Researcher: The target is a DUF5680 domain-containing protein from an unclassified Bifidobacterium: MISTSLSSFLVSAKAATYAAEKPVTFEPAFPGSHEFRFAKDNLHYRDIYYGSLHFAGQEIVEDESRAMWSMVYSGGILSNSTNPDNKNRDGNATEIYRFLKLALRKVSSDAPYRGPASFEAGEYRYTNRYIGDISDFSGEETIYAGSLPVYHLHYSGGSLQ

The starting minibinder is: VSRENYTPAERAERRANLREFLAMLESEYAAVREQRPANPSEEQIDEEISIYREIRRTRRKLA

Structure prediction before any mutation:
């Protein structure tokens, strides 16, 4: 019997959920939340969050029925990215989140939390830094438009005991 | 921090990434168009226009 590694499973789960082209959403367990699920072999992934421009949530992995790993996160569009001179302020947020989605598709099993250490396309630059490992980690990701930070998110997580 | 001096290899990678971004936008636009209801909401129309405008901007950057 070959068990799926947690890192490999997380990459698959993210590719099938919030990084997917047509993500399948589920009826949320909590009113007002958004929820993604993915399962492979004995592992079950759930991502539950609230909010949109600013958001907060958690990812949980269960081995059969036992919760064994989690990541919590919060962040979103920075207030300075809604420059009053920009006639399409909602358009800026939408563009930032489309870029984020592309960056998050570059997740690898070496650091299966968010996106790569860096990713650049056009005027946008994504950065991601963390300390620790899959069993106990914390990190942050930022998107810049030119020199201006427009998005920021903190995350932390690890093995559940 | 902004970077203004890219190597030729870095410029090529950034351009390839921008082409990947364009491909993603074009796929999303096609999906939105395919799923358009007979009486789309204001929000659905705005989303379609938003994707289209971003496609045009991205193509211009790649021209």

Modeller: Every structure and effect here comes from computational prediction, not measurement.

Researcher: Binder S27 hydrogen-bonds to target E21, and binder A31 rests against target K22. Does S27R/A31E make this a weaker binder?

Modeller: Yes, it is predicted to be weaker. Each new residue forms a salt bridge with the old partner, but R27 also sits near target R105, where repulsion may outweigh the gains.

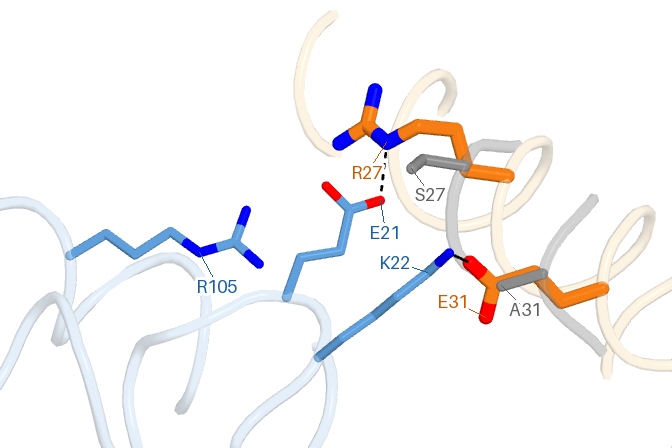
S27R/A31E beside target E21, K22 and R105, with old side chains gray, new ones orange and target residues blue. Here and below, any dashes link polar atoms that lie close in one sampled model; the description keeps to bonds found in a majority of the models.

Researcher: Binder E28 forms salt bridges with target R98 and K101. What happens to binding with E28D/A31E, which also replaces the alanine against target K22?

Modeller: Predicted binding weakens. The shorter D28 keeps R98 but apparently cannot reach K101. E31 finds no steady partner, and binder S2, Y6 and L18 lose contacts.

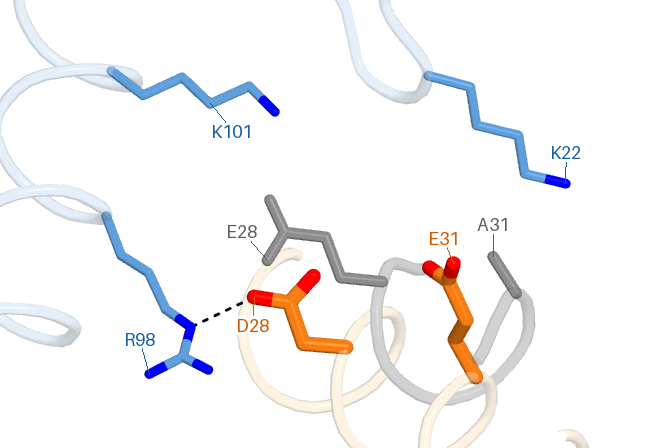
E28D/A31E with target K22, R98 and K101.

Researcher: Binder E20 touches target L102 and pairs with K106, while binder I51 lies against target R98. How does E20R/I51K compare with the working design, still our starting sequence?

Modeller: It falls far short in predicted affinity, with no reliable placement on the target. Both mutations put positive charge near positive target residues, so repulsion is plausible.

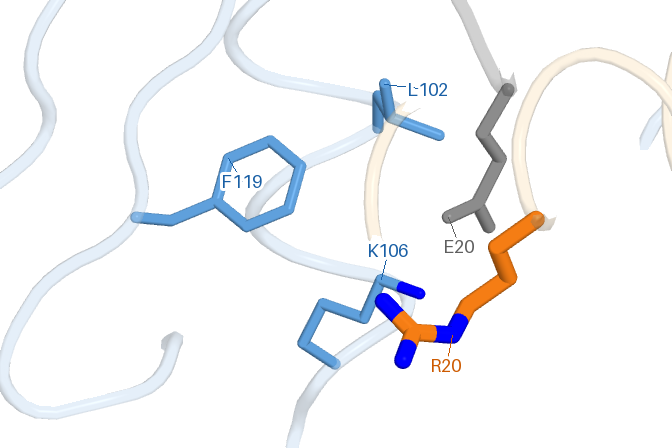
E20R overlaid on the earlier pose, with target L102, K106 and F119.

Researcher: Binder S2 touches target S147. Binder N17 lies against target F119 and A121 and hydrogen-bonds to the E120 backbone. If we make S2R/N17R, do we lose affinity?

Modeller: Yes, predicted affinity falls sharply, and the complex becomes uncertain. Arginine may be too long to reproduce asparagine's backbone bond, though either mutation could be responsible.

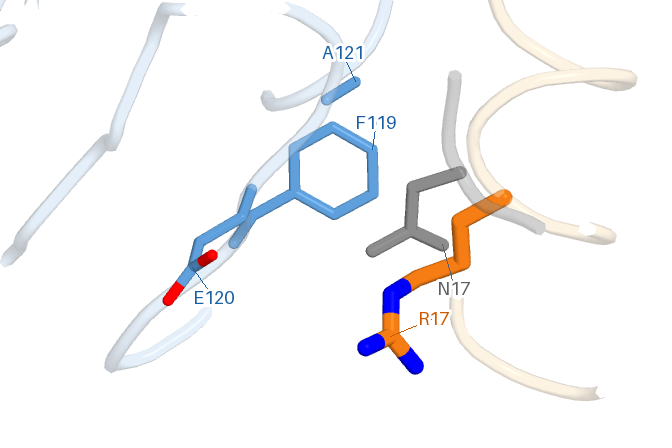
N17R with target F119, E120 and A121.

Researcher: Binder L25 grazes target R98, which binder I51 leans on. Describe the change in predicted affinity from L25Q/I51Q.

Modeller: It drops steeply, leaving no dependable contacts to read. Making both hydrophobic side chains polar may disturb how the binder's helices fit together beside R98.

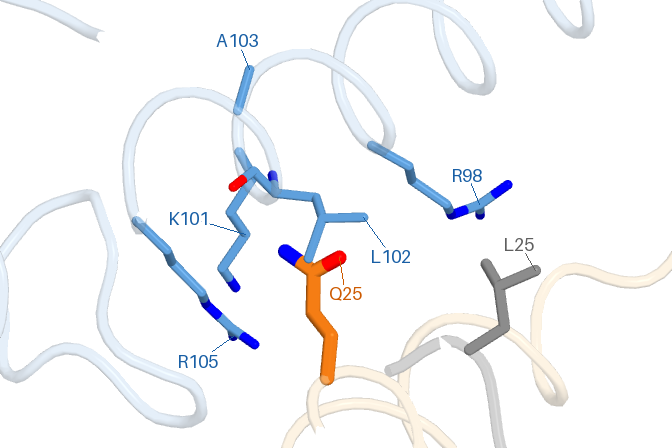
L25Q overlaid on the earlier pose, with target R98, K101, L102 and R105.

Researcher: Binder M24 lies across target R98, L102 and R105, and binder N17 holds the target's E120 backbone. True or false: with N17Y/M24E, the binder no longer binds as well.

Modeller: True, it is predicted to bind far less well, with no clear binding mode. Tyrosine may forfeit the backbone bond, while glutamate puts charge against hydrophobic L102.

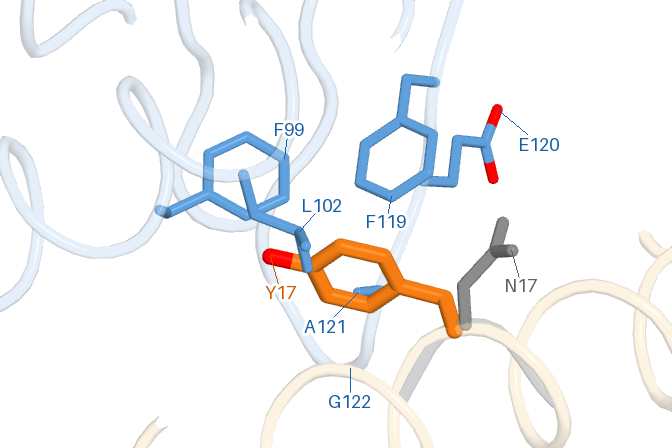
N17Y overlaid on the earlier pose, with target F99, L102 and F119 through G122.

Researcher: Binder R14 pairs with target E120 and bonds to the G122 backbone. Binder S50 hydrogen-bonds to target R98. Does R14E/S50I weaken binding?

Modeller: Yes, greatly in the prediction, and the binder's placement is unresolved. The reversed charge probably repels E120, and isoleucine lacks serine's hydrogen-bonding hydroxyl.

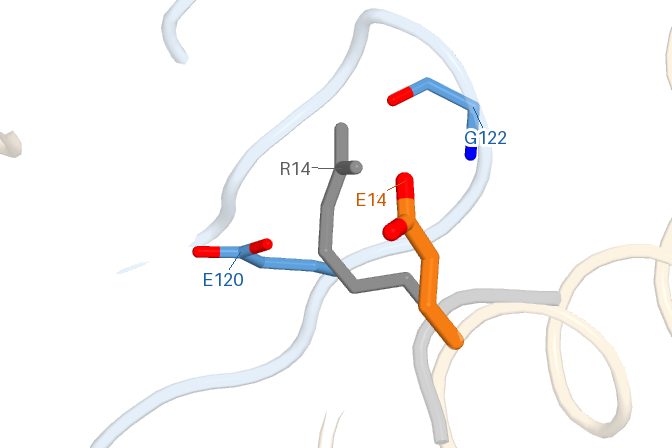
R14E with target E120 and G122.

Researcher: What happens with N17F/M24Y, replacing the asparagine on the target's F119 strand and the methionine over target L102?

Modeller: Predicted binding gets much weaker, and no trustworthy arrangement emerges. Losing asparagine's hydrogen bond or burying tyrosine's hydroxyl could be costly, but this pair cannot separate the two.

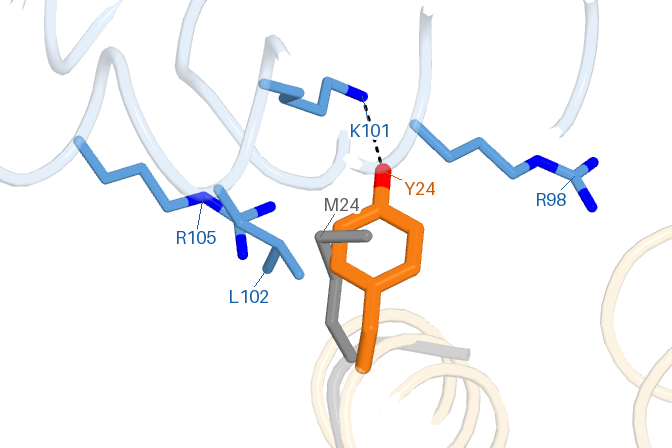
M24Y with target R98, K101, L102 and R105.

Researcher: Binder Q35 only brushes target K22, while binder N17 bonds to that strand. How does N17M/Q35S compare with the working design?

Modeller: Its predicted binding falls far short, without a settled geometry. Since Q35 contributes little contact, I suspect the loss of asparagine's amide, whose bond methionine cannot replace.

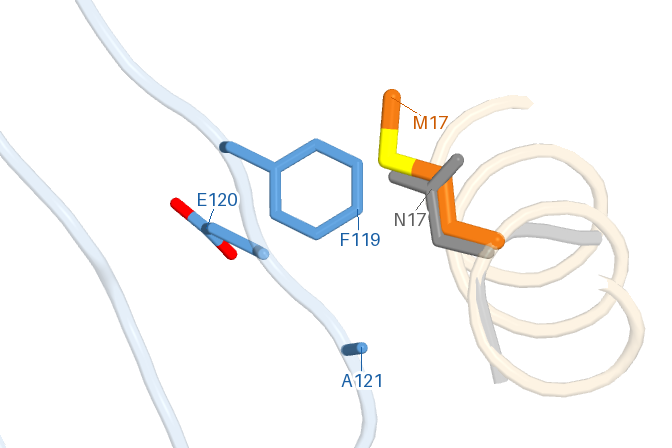
N17M overlaid on the earlier pose, with target F119, E120 and A121.

Researcher: Binder E20 meets target L102 and K106, and binder E47 just reaches target R98. If we make E20A/E47Q, do we lose affinity?

Modeller: Yes, computed affinity falls a long way, and the contacts become unreliable. Removing two negative charges probably reduces attraction to this positively charged target helix.

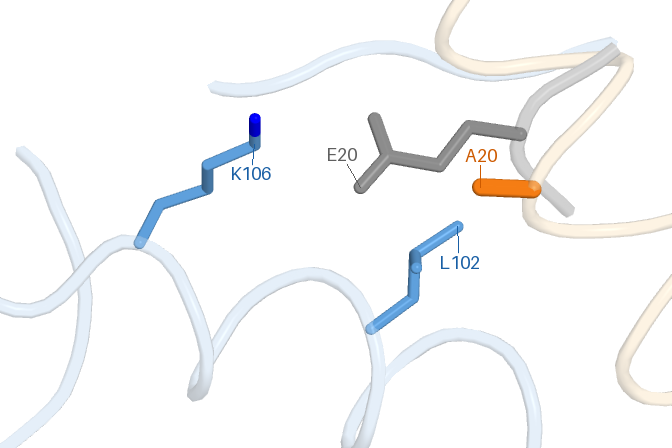
E20A with target L102 and K106.

Researcher: Binder E28 pairs with target R98 and K101, and binder R57 with target E95. Describe the change in predicted affinity from E28R/R57I.

Modeller: It falls heavily, and the binder cannot be placed with confidence. Neither replacement can keep those salt bridges, and R28 would probably face like charges.

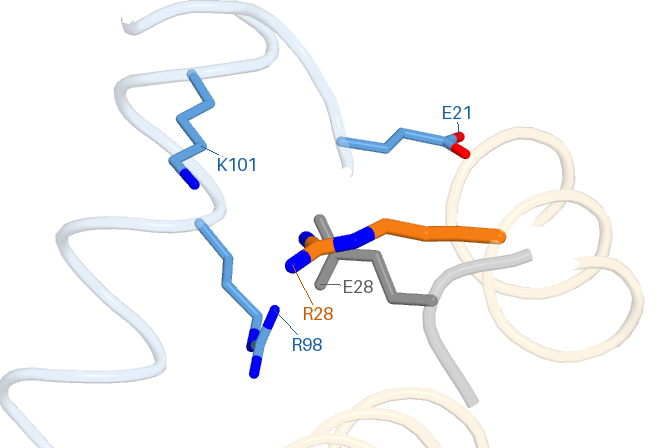
E28R with target E21, R98 and K101.

Researcher: Binder M24 covers target R98, L102 and R105, and binder A31 touches target K22. True or false: M24F/A31E binds less well than the working design.

Modeller: False; it is predicted to bind better and becomes the working design. F24 keeps methionine's partners and adds target K101, while E31 touches K22 but nears negative target E21. Binder F21 gains target A121, though binder S2, Y6 and R14 lose contacts. The ring probably suits the flat patch formed by leucine and the hydrocarbon stems of the basic residues, but its effect is not isolated.

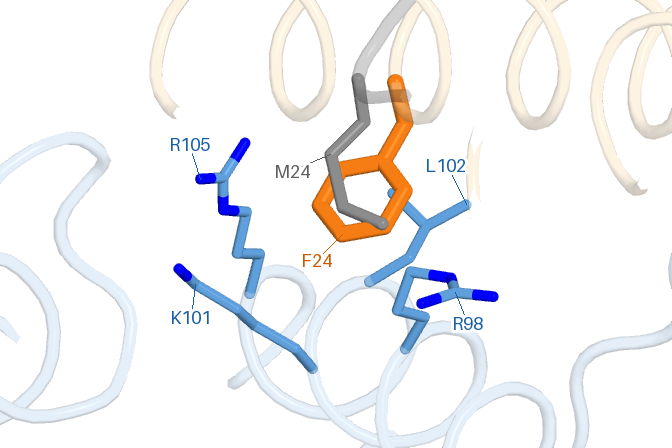
M24F with target R98, K101, L102 and R105.

Researcher: Binder E54 pairs with target R98 but presses against target E95, another acid. Binder K61 pairs with target E123. What happens if we add E54L/K61M?

Modeller: Predicted binding improves greatly, and both mutations join the working design. L54 still touches E95, and M61 skims target G122. Binder E28 engages target R98 and K101 more closely, while binder S50 loses its bond to R98. Relieving repulsion at E95 may outweigh the surrendered salt bridges, although K61M could contribute.

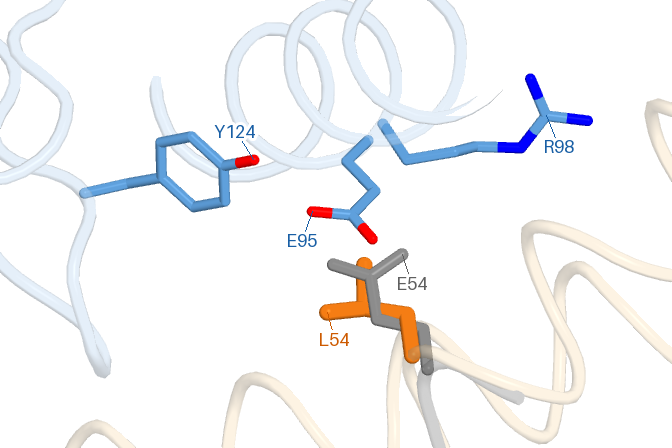
E54L with target E95, R98 and Y124.

Researcher: Binder E20 contacts target L102 and K106, and binder F24 spans target R98, K101, L102 and R105. How does E20M/F24E compare with the working design?

Modeller: It falls far short in the prediction, with no credible docked position. Moving the acid probably sacrifices both the K106 salt bridge and the ring's cover over L102.

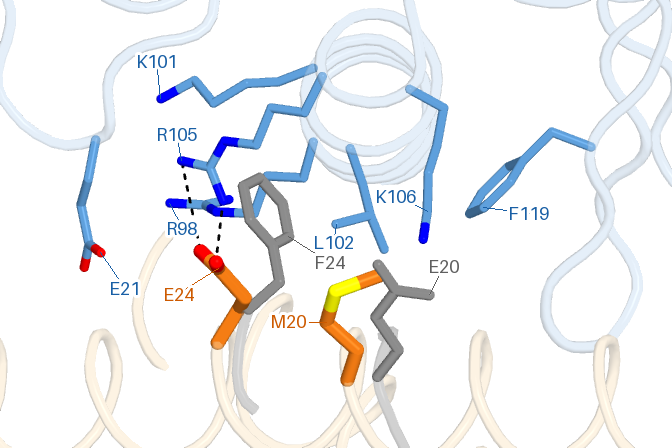
E20M/F24E with target E21, R98, K101, L102, R105, K106 and F119.

Researcher: Binder E34 makes only glancing contact with target K22. If we make F24L/E34Y, also replacing the ring over target L102, do we lose affinity?

Modeller: Yes, predicted affinity falls sharply. L24 keeps only target K101, and Y34 has no lasting contact. Binder F21 and L25 gain target R98, but F21 leaves target A121 and binder E28 loosens against K101. Leucine seems to lack the reach of methionine or phenylalanine.

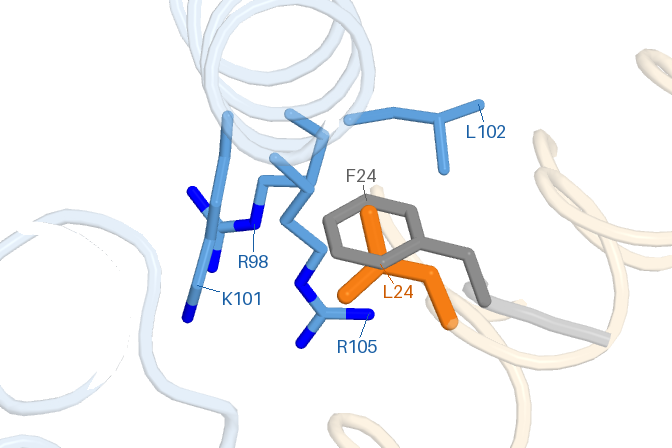
F24L with target R98, K101, L102 and R105.

Researcher: Binder E31 rests on target K22, and binder M61 skims target G122. Describe the change in predicted affinity from E31Y/M61Q.

Modeller: It holds about steady, so the working design stays. Y31 keeps the K22 contact and Q61 hydrogen-bonds to target E123, suggesting tolerant positions where an added bond need not help.

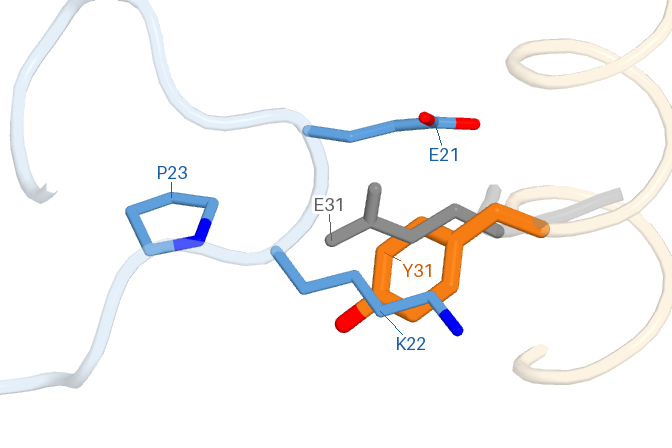
E31Y with target E21, K22 and P23.

Researcher: Binder R36, in a loop, has no stable target partner, and binder L54 touches target E95. True or false: R36K/L54Q binds less well than the working design.

Modeller: False; it is predicted to bind about as well, and is not carried forward. K36 remains unengaged. Q54 touches E95 and hydrogen-bonds to its backbone and to target R98. Binder L25 and S50 gain contact with R98, while binder E28 loses it and loosens against target K101. Being uncharged may therefore matter more at position 54 than being hydrophobic.

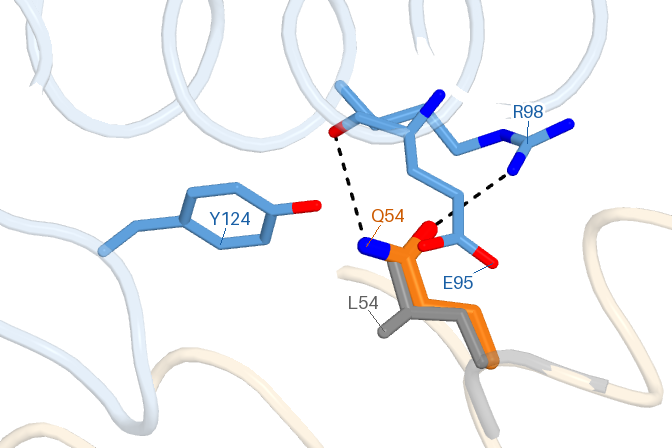
L54Q with target E95, R98 and Y124.

Researcher: Which design is best overall?

Modeller: M24F/A31E/E54L/K61M, with a confidently modelled interface and far better predicted binding than the start: VSRENYTPAERAERRANLREFLAFLESEYAEVREQRPANPSEEQIDEEISIYRLIRRTRRMLA

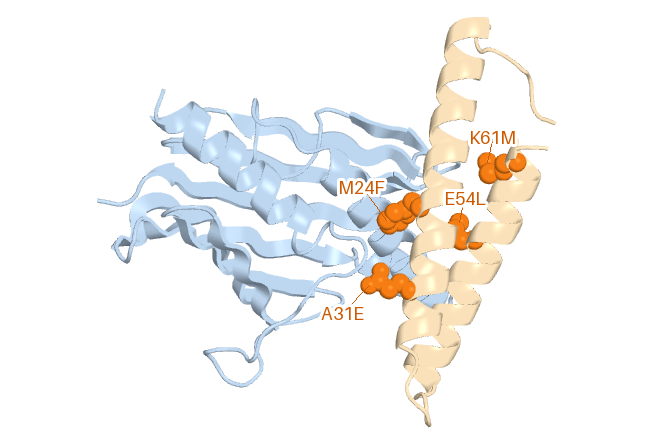
The final complex, with the target pale blue, the binder pale orange and the mutated side chains as orange spheres.

Researcher: What does this target want from a binder?

Modeller: The predictions favor an aromatic center on the binder's first helix, with F21 against target F99, L102 and A121, and F24 across target R98, K101, L102 and R105. Binder acids surround it: E20 meets target K106, E28 meets R98 and K101, and E47 meets R98. Binder R14 and N17 hold target E120 by its side chain and backbone respectively.

On the second helix, they favor an uncharged residue at binder position 54 beside target E95, with binder R57 supplying the opposite charge. Binder positions 31 and 61 appear more permissive. Because the mutations come in pairs, individual preferences are inferences, but the predictions argue against replacing binder N17, shortening E28, putting leucine or glutamate at 24, making L25 and I51 polar together, or reversing the charges at 14, 20 and 28.